# Refining a nanobody against a Helicobacter acylphosphatase

The target is an acylphosphatase from an unclassified Helicobacter, possibly one domain of it.

Target sequence: MTYHILATGKVQGVGFRNMTERLAKLLNLKGTVQNLENGQVEIYINADEKDLESLKASLFEGNSKSRLDKLDCKVIDDIDFEDFVVLR

Starting nanobody, numbered sequentially along its chain: QVQLVESGGGLVQAGGSLRLSCTASGYSVSSLDVAWYRQAPGKERELVAAIFNSNSKAYADSVKGRFTISRDNTKNTVSLQMDSLKPEDTAVYYCNAHIQRRSGDGGSSFWGQGTQVTVSS

A model of the two together, with the target as the first chain:
């Protein structure tokens, strides 16, 4: 499945995208992560439900600098990603 | 700053082909991640295809095998070749680009103004 995820909180300028990349690669997931102009982080991810829940839990644990307040996740029509890419 | 201009849209019969182009100025397309999105009336904008500066690609399953994204560094363009077009491909198509590092801006993406694609049965 492909999930579209919007992360809200203190998520830009705090290593959140790099953390997301590390977690995605650990779980062997493909997709993208990028900062949006409104201050959110946008994630597209190919995952099953089990891996999605693992990713979400780890993102909420966060790093020493981030604070994740909310993840808005929805299933979208599948997108075939070849790799996990951080959009900088 | 990056400016993007889409071209190549139009009216075509089902089964036909169009080639969309996104021409960048102010930055080299070889250093950009470029994506095509589309938005049909009453629908949310959706990702159609992307080509990343690593040359890795993404395609929505609905277009995979019919659409091909490519980059031409000499013309500073990213193109979307759309074959076997269907009425459900009717939408405004937008190109979007990300540059590697943005300081002080909050966001890191740039959008074109869009080009209409209409596929008649």
């Amino acid at each position: 499945m492909t999930y579209h995820i919007l992360a809200t909180g203190k998520v830009q300028g705090v290593g959140f995208r790099n953390m997301t990349e590390r977690l995605a690669k650990l779980l062997n997931l493909k997709g993208t992560v990028q900062n949006l102009e409104n201050g959110q982080v946008e994630i597209y991810i190919n995952a099953d439900e089990k891996d999605l829940e693992s990713l979400k839990a780890s993102l909420f644990e966060g790093n020493s600098k981030s604070r994740l307040d909310k993840l808005d996740c929805k299933v979208i029509d599948d997108i075939d990603f070849e790799d996990f890419v951080v959009l900088r | 700053q990056v400016q993007l201009v889409e071209s190549g849209g139009g009216l075509v019969q089902a089964g036909g082909s169009l080639r969309l182009s996104c021409t960048a100025s102010g930055y080299s397309v070889s250093s950009l991640d470029v994506a095509w999105y589309r938005q049909a009336p009453g629908k949310e904008r959706e990702l159609v295809a992307a080509i990343f500066n690593s040359n890795s690609k993404a395609y929505a399953d609905s277009v995979k095998g019919r659409f091909t994204i490519s980059r031409d560094n000499t013309k500073n363009t990213v193109s979307l070749q759309m074959d076997s077009l269907k009425p459900e491909d009717t939408a405004v198509y937008y190109c979007n680009a990300h540059i590697q590092r943005r300081s002080g801006d909050g966001g890191s993406s740039f959008w074109g103004q869009g080009t209409q694609v209409t596929v008649s049965s």

All structures and binding effects described here are computed, and none has been measured.

## Step 1: Gln100Glu

What does Gln100Glu, in the nanobody's CDR3, do to the starting design?

It is predicted to weaken binding. Gln100 only grazes the target's Arg88, and although an acid might seem a natural partner for arginine, the variant cannot be placed reliably on the target. The starting design remains the current lead.

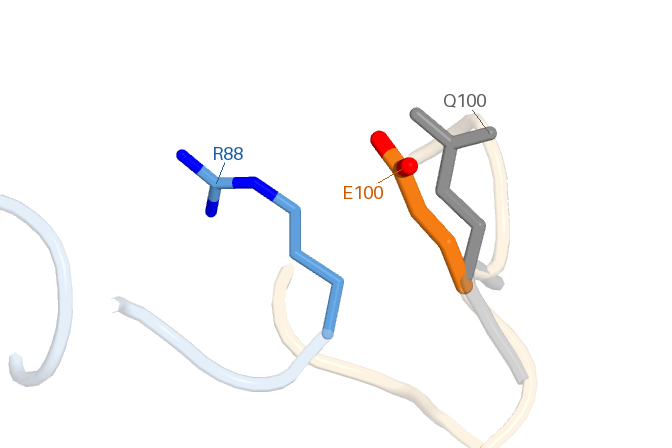
Gln100Glu near the target's Arg88, with the old side chain in gray, the new one in orange and target residues in blue. In every panel, a dashed line is a polar contact in that particular model; the text goes by what most predictions agree on, which may be fewer bonds.

## Step 2: Gly107Val

How does the design respond to Gly107Val, also in CDR3?

Predicted affinity increases. Glycine has no side chain and makes no lasting contact, whereas valine rests against the target's Asn35 and Glu37, where a strand gives way to a loop. A compact nonpolar group probably fills unused space, and its branching may also steady CDR3. This variant becomes the current lead.

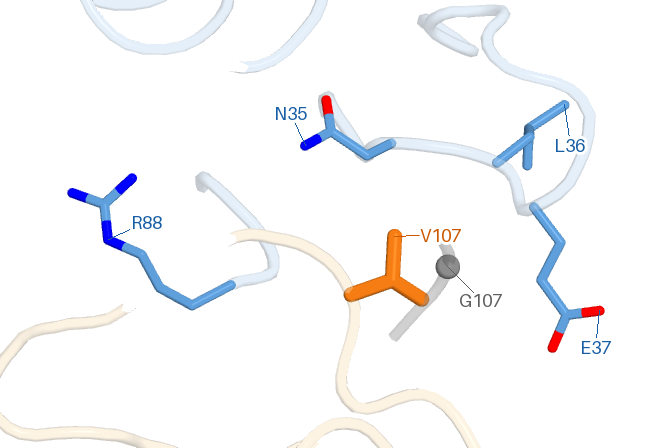
Gly107Val with the target's Asn35, Leu36, Glu37 and Arg88.

## Step 3: Phe52Tyr

What follows from Phe52Tyr, which adds a hydroxyl in CDR2?

The replacement is predicted to be advantageous and joins the current lead. Both rings lie against the target's Thr32, Val85 and Leu87, a largely nonpolar patch well suited to an aromatic residue. No new hydrogen bond appears, so the contacts leave the gain unexplained.

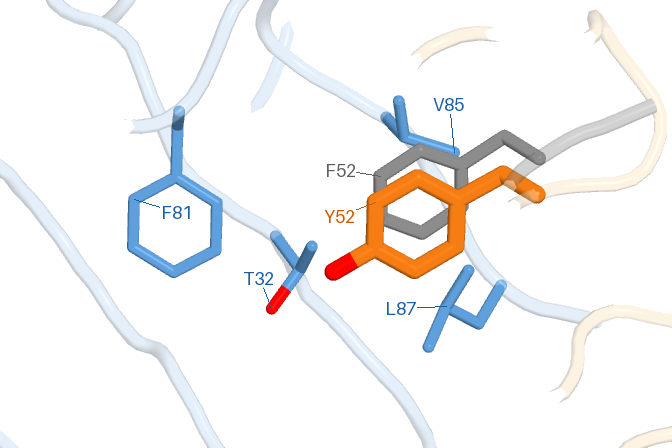
Phe52Tyr with the target's Thr32, Phe81, Val85 and Leu87.

## Step 4: Ser56Lys and Lys57Arg

How do Ser56Lys and Lys57Arg fare together in CDR2?

The pair scores below the current lead and is dropped. Ser56 skims the target's Glu82, Asp83 and Val85, while Lys56 leans on Glu82 and forms a salt bridge with Asp83. Arg57, like the lysine before it, hydrogen bonds to Glu82 through the backbone. These favorable-looking contacts do not account for the loss, and neither replacement can be blamed individually.

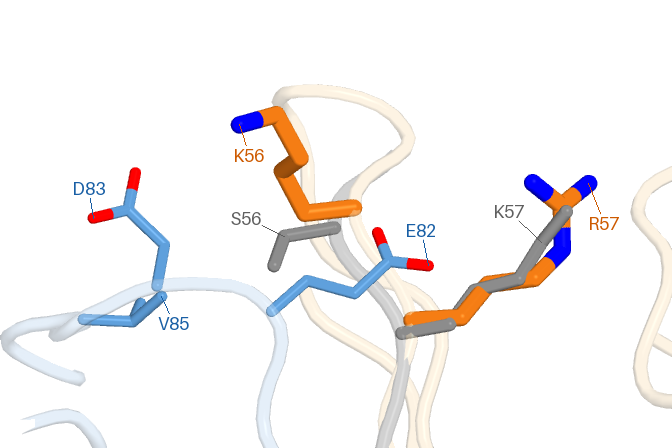
Ser56Lys and Lys57Arg with the target's Glu82, Asp83 and Val85.

## Step 5: Ser56Ile

What happens with Ser56Ile, made on its own?

Predicted affinity decreases sharply, and the current lead keeps Ser56. The serine's light contact with the target's Glu82, Asp83 and Val85 gives way to a complex with no dependable arrangement. A plausible reason is that a hydrocarbon side chain crowds two acidic groups without offering them a polar partner.

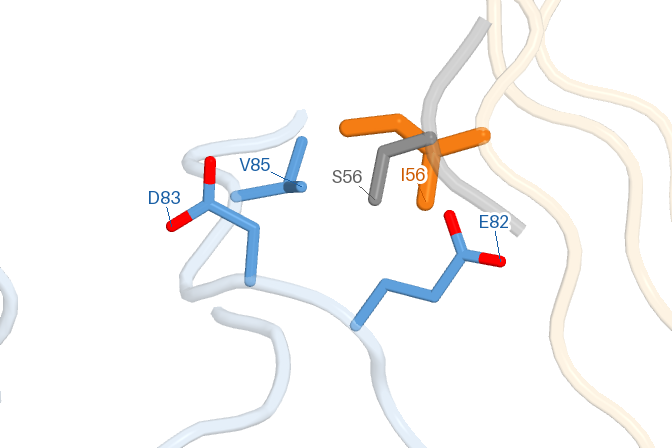
Ser56Ile with the target's Glu82, Asp83 and Val85.

## Step 6: Gln100Glu

What does Gln100Glu do now that the nanobody carries Val107 and Tyr52?

It is predicted to strengthen binding greatly and enters the current lead. In this background Gln100 already rests on the target's Arg88, and Glu100 forms a salt bridge with Arg17, on a target helix. The two intervening replacements may have positioned CDR3 so that the acid can reach this partner. As the contrast with step 1 shows, a replacement's effect can depend on the rest of the binder.

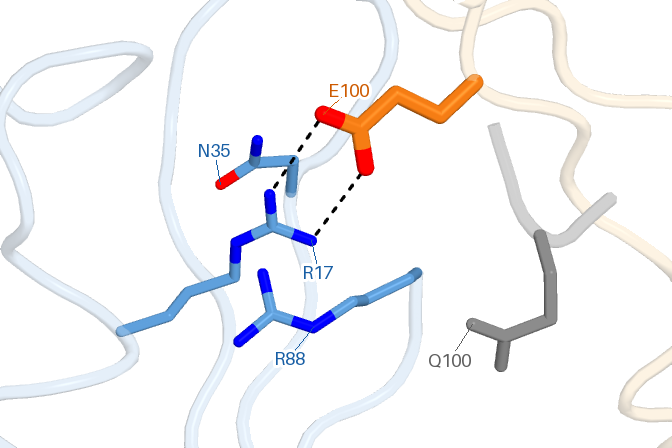
Gln100Glu with the target's Arg17, Asn35 and Arg88, the old binder superimposed on the new pose.

## Step 7: Ser56His

How does Ser56His in CDR2 compare with the current lead?

It is predicted to be tolerated, without benefit, so serine stays. Histidine sits more fully against the target's Glu82, Asp83 and Val85 than serine does. The site evidently has room for a larger residue, and the ring's polarity may suit the acids, but more contact need not mean a better design.

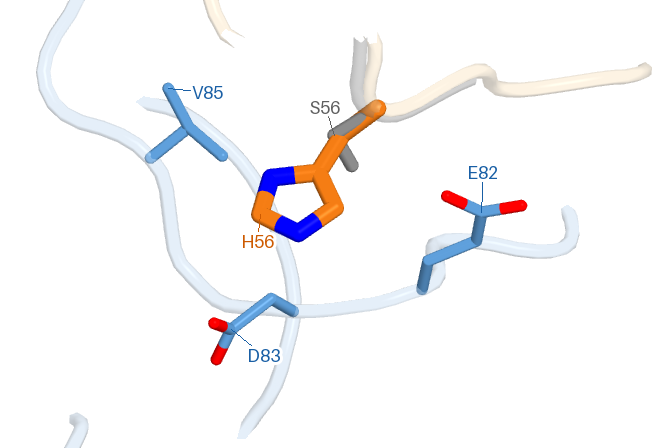
Ser56His with the target's Glu82, Asp83 and Val85.

## Step 8: Ser56Leu

What is the effect of Ser56Leu at the same position?

This replacement is predicted to be severely damaging and is discarded. As with isoleucine, no trustworthy pose emerges. Since histidine fits, size alone is an unlikely cause, and the two aliphatic residues more probably clash chemically with the target's Glu82 and Asp83.

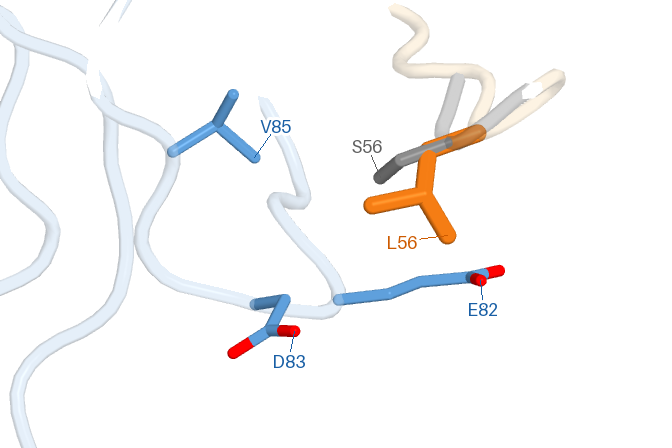
Ser56Leu with the target's Glu82, Asp83 and Val85.

## Step 9: His98Ser

What comes of His98Ser, near the beginning of CDR3?

The variant scores far below the current lead, which keeps His98. The histidine ring lies against Gln34 on a target strand. Serine hydrogen bonds to that same residue but covers much less surface, suggesting that one polar link cannot make up for the ring's packing.

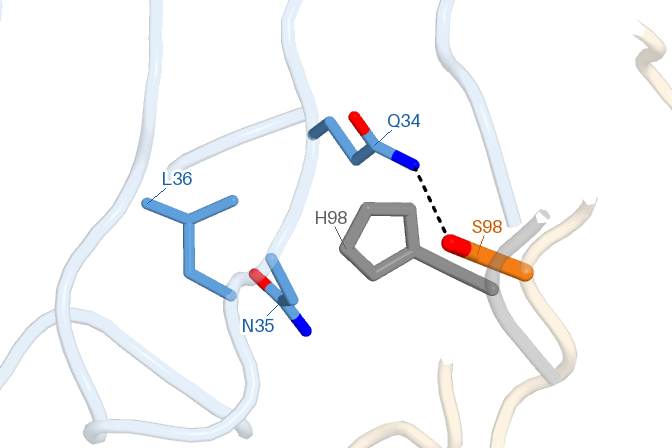
His98Ser with the target's Gln34, Asn35 and Leu36.

## Step 10: Ser109Lys

How does the complex respond to Ser109Lys, late in CDR3?

Binding is predicted to weaken substantially, so Ser109 is retained. Serine nestles against the target's Glu37 and shares a backbone hydrogen bond with it, whereas lysine only brushes Gln34, Leu36, Glu37 and Glu42.

The nanobody's Gly106 gains a backbone hydrogen bond to the target's Gln12, but its Val107 loses contact with Leu36, and its framework Glu44 loses a salt bridge with Lys74. The long side chain seems to disturb a close fit, despite the acids nearby.

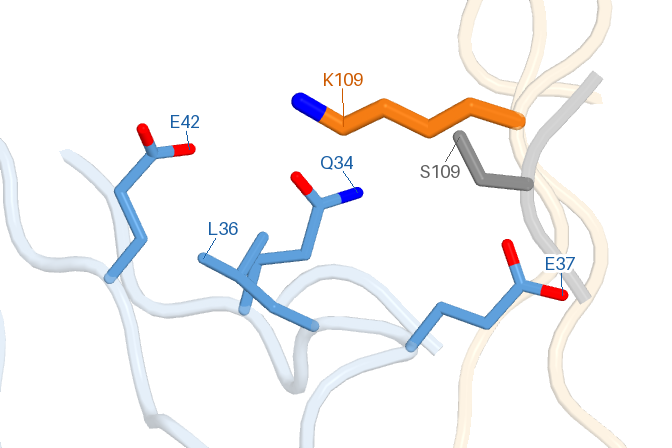
Ser109Lys with the target's Gln34, Leu36, Glu37 and Glu42.

## Step 11: Ser108His

What does Ser108His do at the neighboring CDR3 position?

Predicted affinity is essentially unchanged, and the current lead stands. Either residue makes only glancing contact with the target's Glu37, so this position probably lies at the margin of the interface. The nanobody's Glu100 picks up a hydrogen bond to the target's Asn35, with no clear benefit.

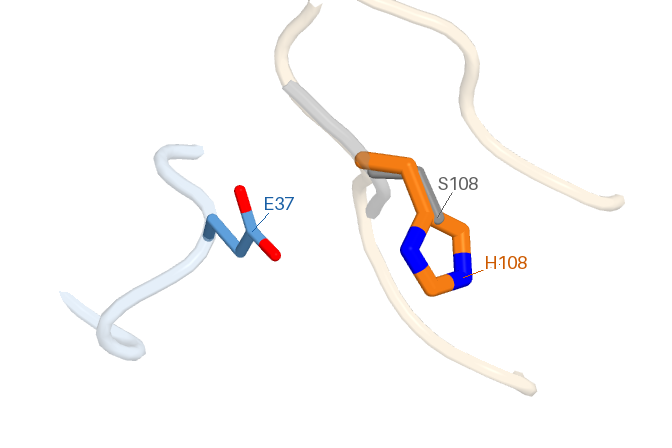
Ser108His with the target's Glu37.

## Step 12: Val107Lys

How does Val107Lys in CDR3 affect the design?

Predicted affinity decreases steeply, and valine stays. Val107 sits against the target's Asn35 and Leu36, while lysine finds no stable partner. Elsewhere, the nanobody's His98 shifts from the target's Gln34 to Leu87, Glu100 loses its salt bridge with Arg17, and Ser109 loses its backbone hydrogen bond to Glu37. Valine therefore appears to anchor much of CDR3.

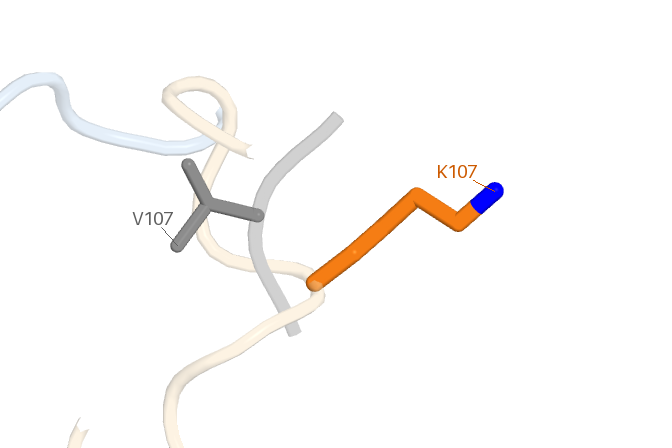
Val107Lys, with the old binder superimposed on the new pose and no target residue close enough to be drawn.

## Step 13: Tyr59Leu and Ser108Asn

What results from combining Tyr59Leu in CDR2 with Ser108Asn in CDR3?

The pair scores above the current lead and takes its place. Leu59 preserves tyrosine's backbone-to-backbone hydrogen bond with the target's Asp80, a link that needs no particular side chain. Asn108, like serine, only grazes the target's Glu37.

The nanobody's Lys57 gains packing against the target's Glu82, as does its Val107 against Glu37, while its Lys64 loses packing against Asp80. A subtle resettling may explain the gain, but neither replacement is tested alone, so neither can take the credit.

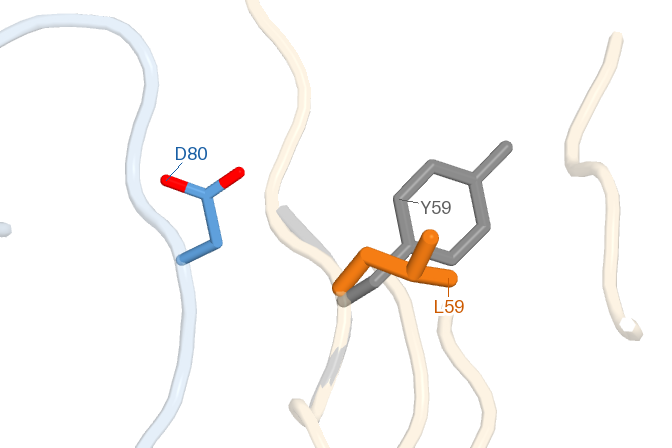
Tyr59Leu with the target's Asp80.

## Step 14: Val107His

Where does Val107His leave the design?

It is predicted to be damaging and is not kept. Valine's contacts with the target's Asn35, Leu36 and Glu37 disappear, and histidine makes no lasting ones. The nanobody's His98 moves from the target's Gln34 to Leu87 and Arg88, its Glu100 parts from Arg17, and its framework Leu47 leaves Tyr44. The resemblance to step 12 suggests that larger polar residues cannot seat CDR3 as valine does.

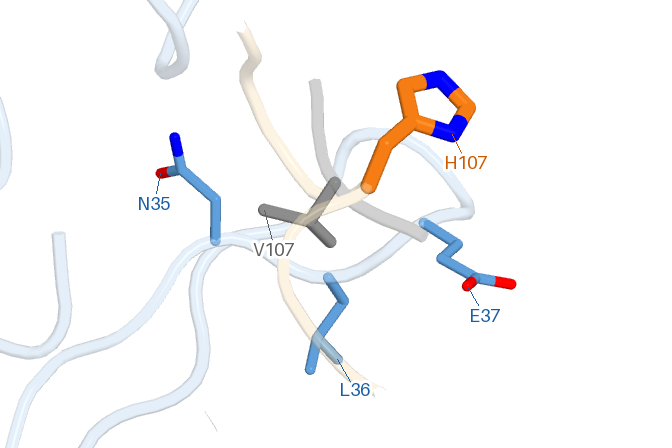
Val107His with the target's Asn35, Leu36 and Glu37.

## Step 15: Asn55Leu

What is the consequence of Asn55Leu in CDR2?

The variant scores about level with the current lead, which keeps Asn55. Both side chains are only at the fringe of the target's Glu82. Leucine is probably tolerated here, unlike at position 56, because it stays largely clear of the acidic loop.

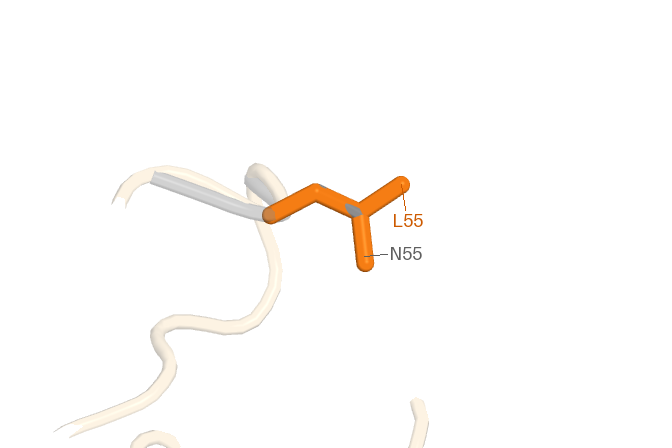
Asn55Leu, with no target residue close enough to be drawn.

## Step 16: Asp105Ser

How does removing a CDR3 charge with Asp105Ser play out?

The replacement is predicted to be neutral and is not adopted. Aspartate's faint contact with the target's Gln12 vanishes, while the nanobody's Gly106 gains a backbone hydrogen bond to that residue. The acidic side chain appears to contribute little.

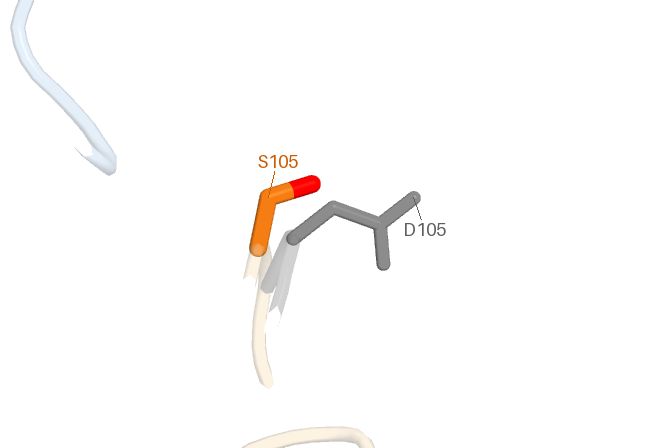
Asp105Ser, with no target residue close enough to be drawn.

## Step 17: Asp105Leu and Ser109Tyr

What do Asp105Leu and Ser109Tyr do together in CDR3?

They are predicted to weaken binding greatly, and both are discarded. Leu105 has no persistent target contact. Tyr109 hydrogen bonds to the target's Gln34 and lies against Gln34, Leu36 and Glu37, but lacks serine's backbone hydrogen bond to Glu37.

The nanobody's His98 gains contact with the target's Leu87, while its Glu100 loses the Arg17 salt bridge and its Val107 leaves Leu36. Bulk at position 109 may displace the loop, which would fit step 10, although a contribution from Leu105 cannot be excluded.

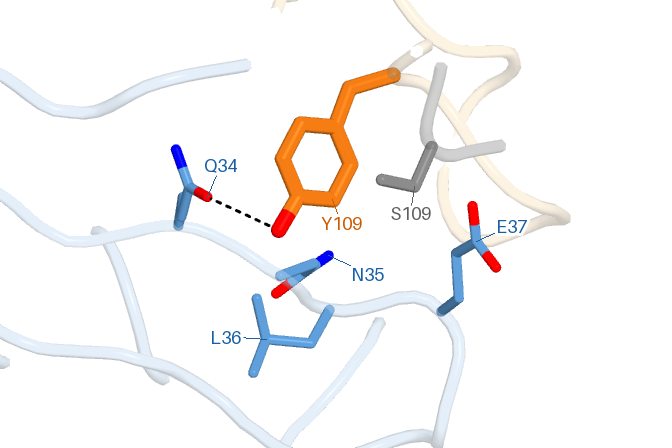
Ser109Tyr with the target's Gln34, Asn35, Leu36 and Glu37.

## The resulting design

The best design overall comes from step 13 and carries Phe52Tyr, Tyr59Leu, Gln100Glu, Gly107Val and Ser108Asn. It scores far above the starting nanobody, and its interface is modelled with confidence.

Final sequence: QVQLVESGGGLVQAGGSLRLSCTASGYSVSSLDVAWYRQAPGKERELVAAIYNSNSKALADSVKGRFTISRDNTKNTVSLQMDSLKPEDTAVYYCNAHIERRSGDGVNSFWGQGTQVTVSS

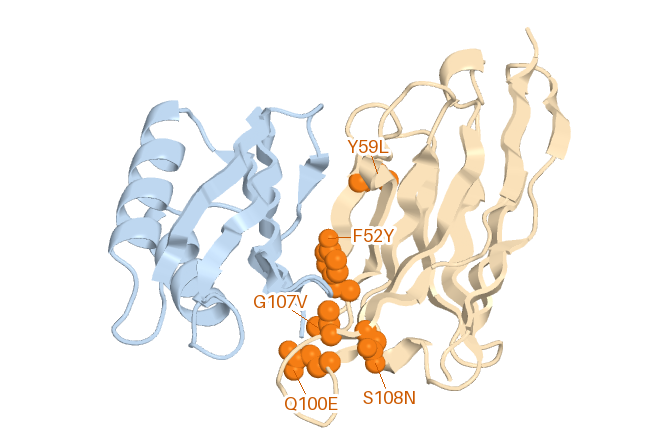
The final complex, with the target in pale blue, the nanobody in pale orange and the side chains that differ from the start as orange spheres.

## What this target wants from a binder

In CDR3, the predictions favor a compact nonpolar valine at 107 against the target's Asn35, Leu36 and Glu37, with a small serine at 109 beside Glu37. They also favor the histidine ring at 98 on the target's Gln34 and, once Val107 and Tyr52 are present, glutamate at 100 to pair with Arg17.

In CDR2, they favor tyrosine at 52 over the target's Thr32, Val85 and Leu87, and serine or histidine at 56. Nanobody positions 57, 59 and 61 make backbone hydrogen bonds with the target's Glu82, Asp80 and Asp78. The framework adds nonpolar packing from Leu47 onto the target's Tyr44, Ile79 and Phe81, and salt bridges from Glu44 to Lys74 and from Lys64 to Asp80, though none of these framework residues is varied. Positions 55, 105 and 108 appear more permissive.

The predictions argue against aliphatic residues at 56, serine at 98, larger polar residues at 107 and probably any bulky side chain at 109. Adding positive charge near the target's acids brings no predicted gain in the variants tried, and new contacts appear to be worth little when they unseat the CDR3 interactions already in place.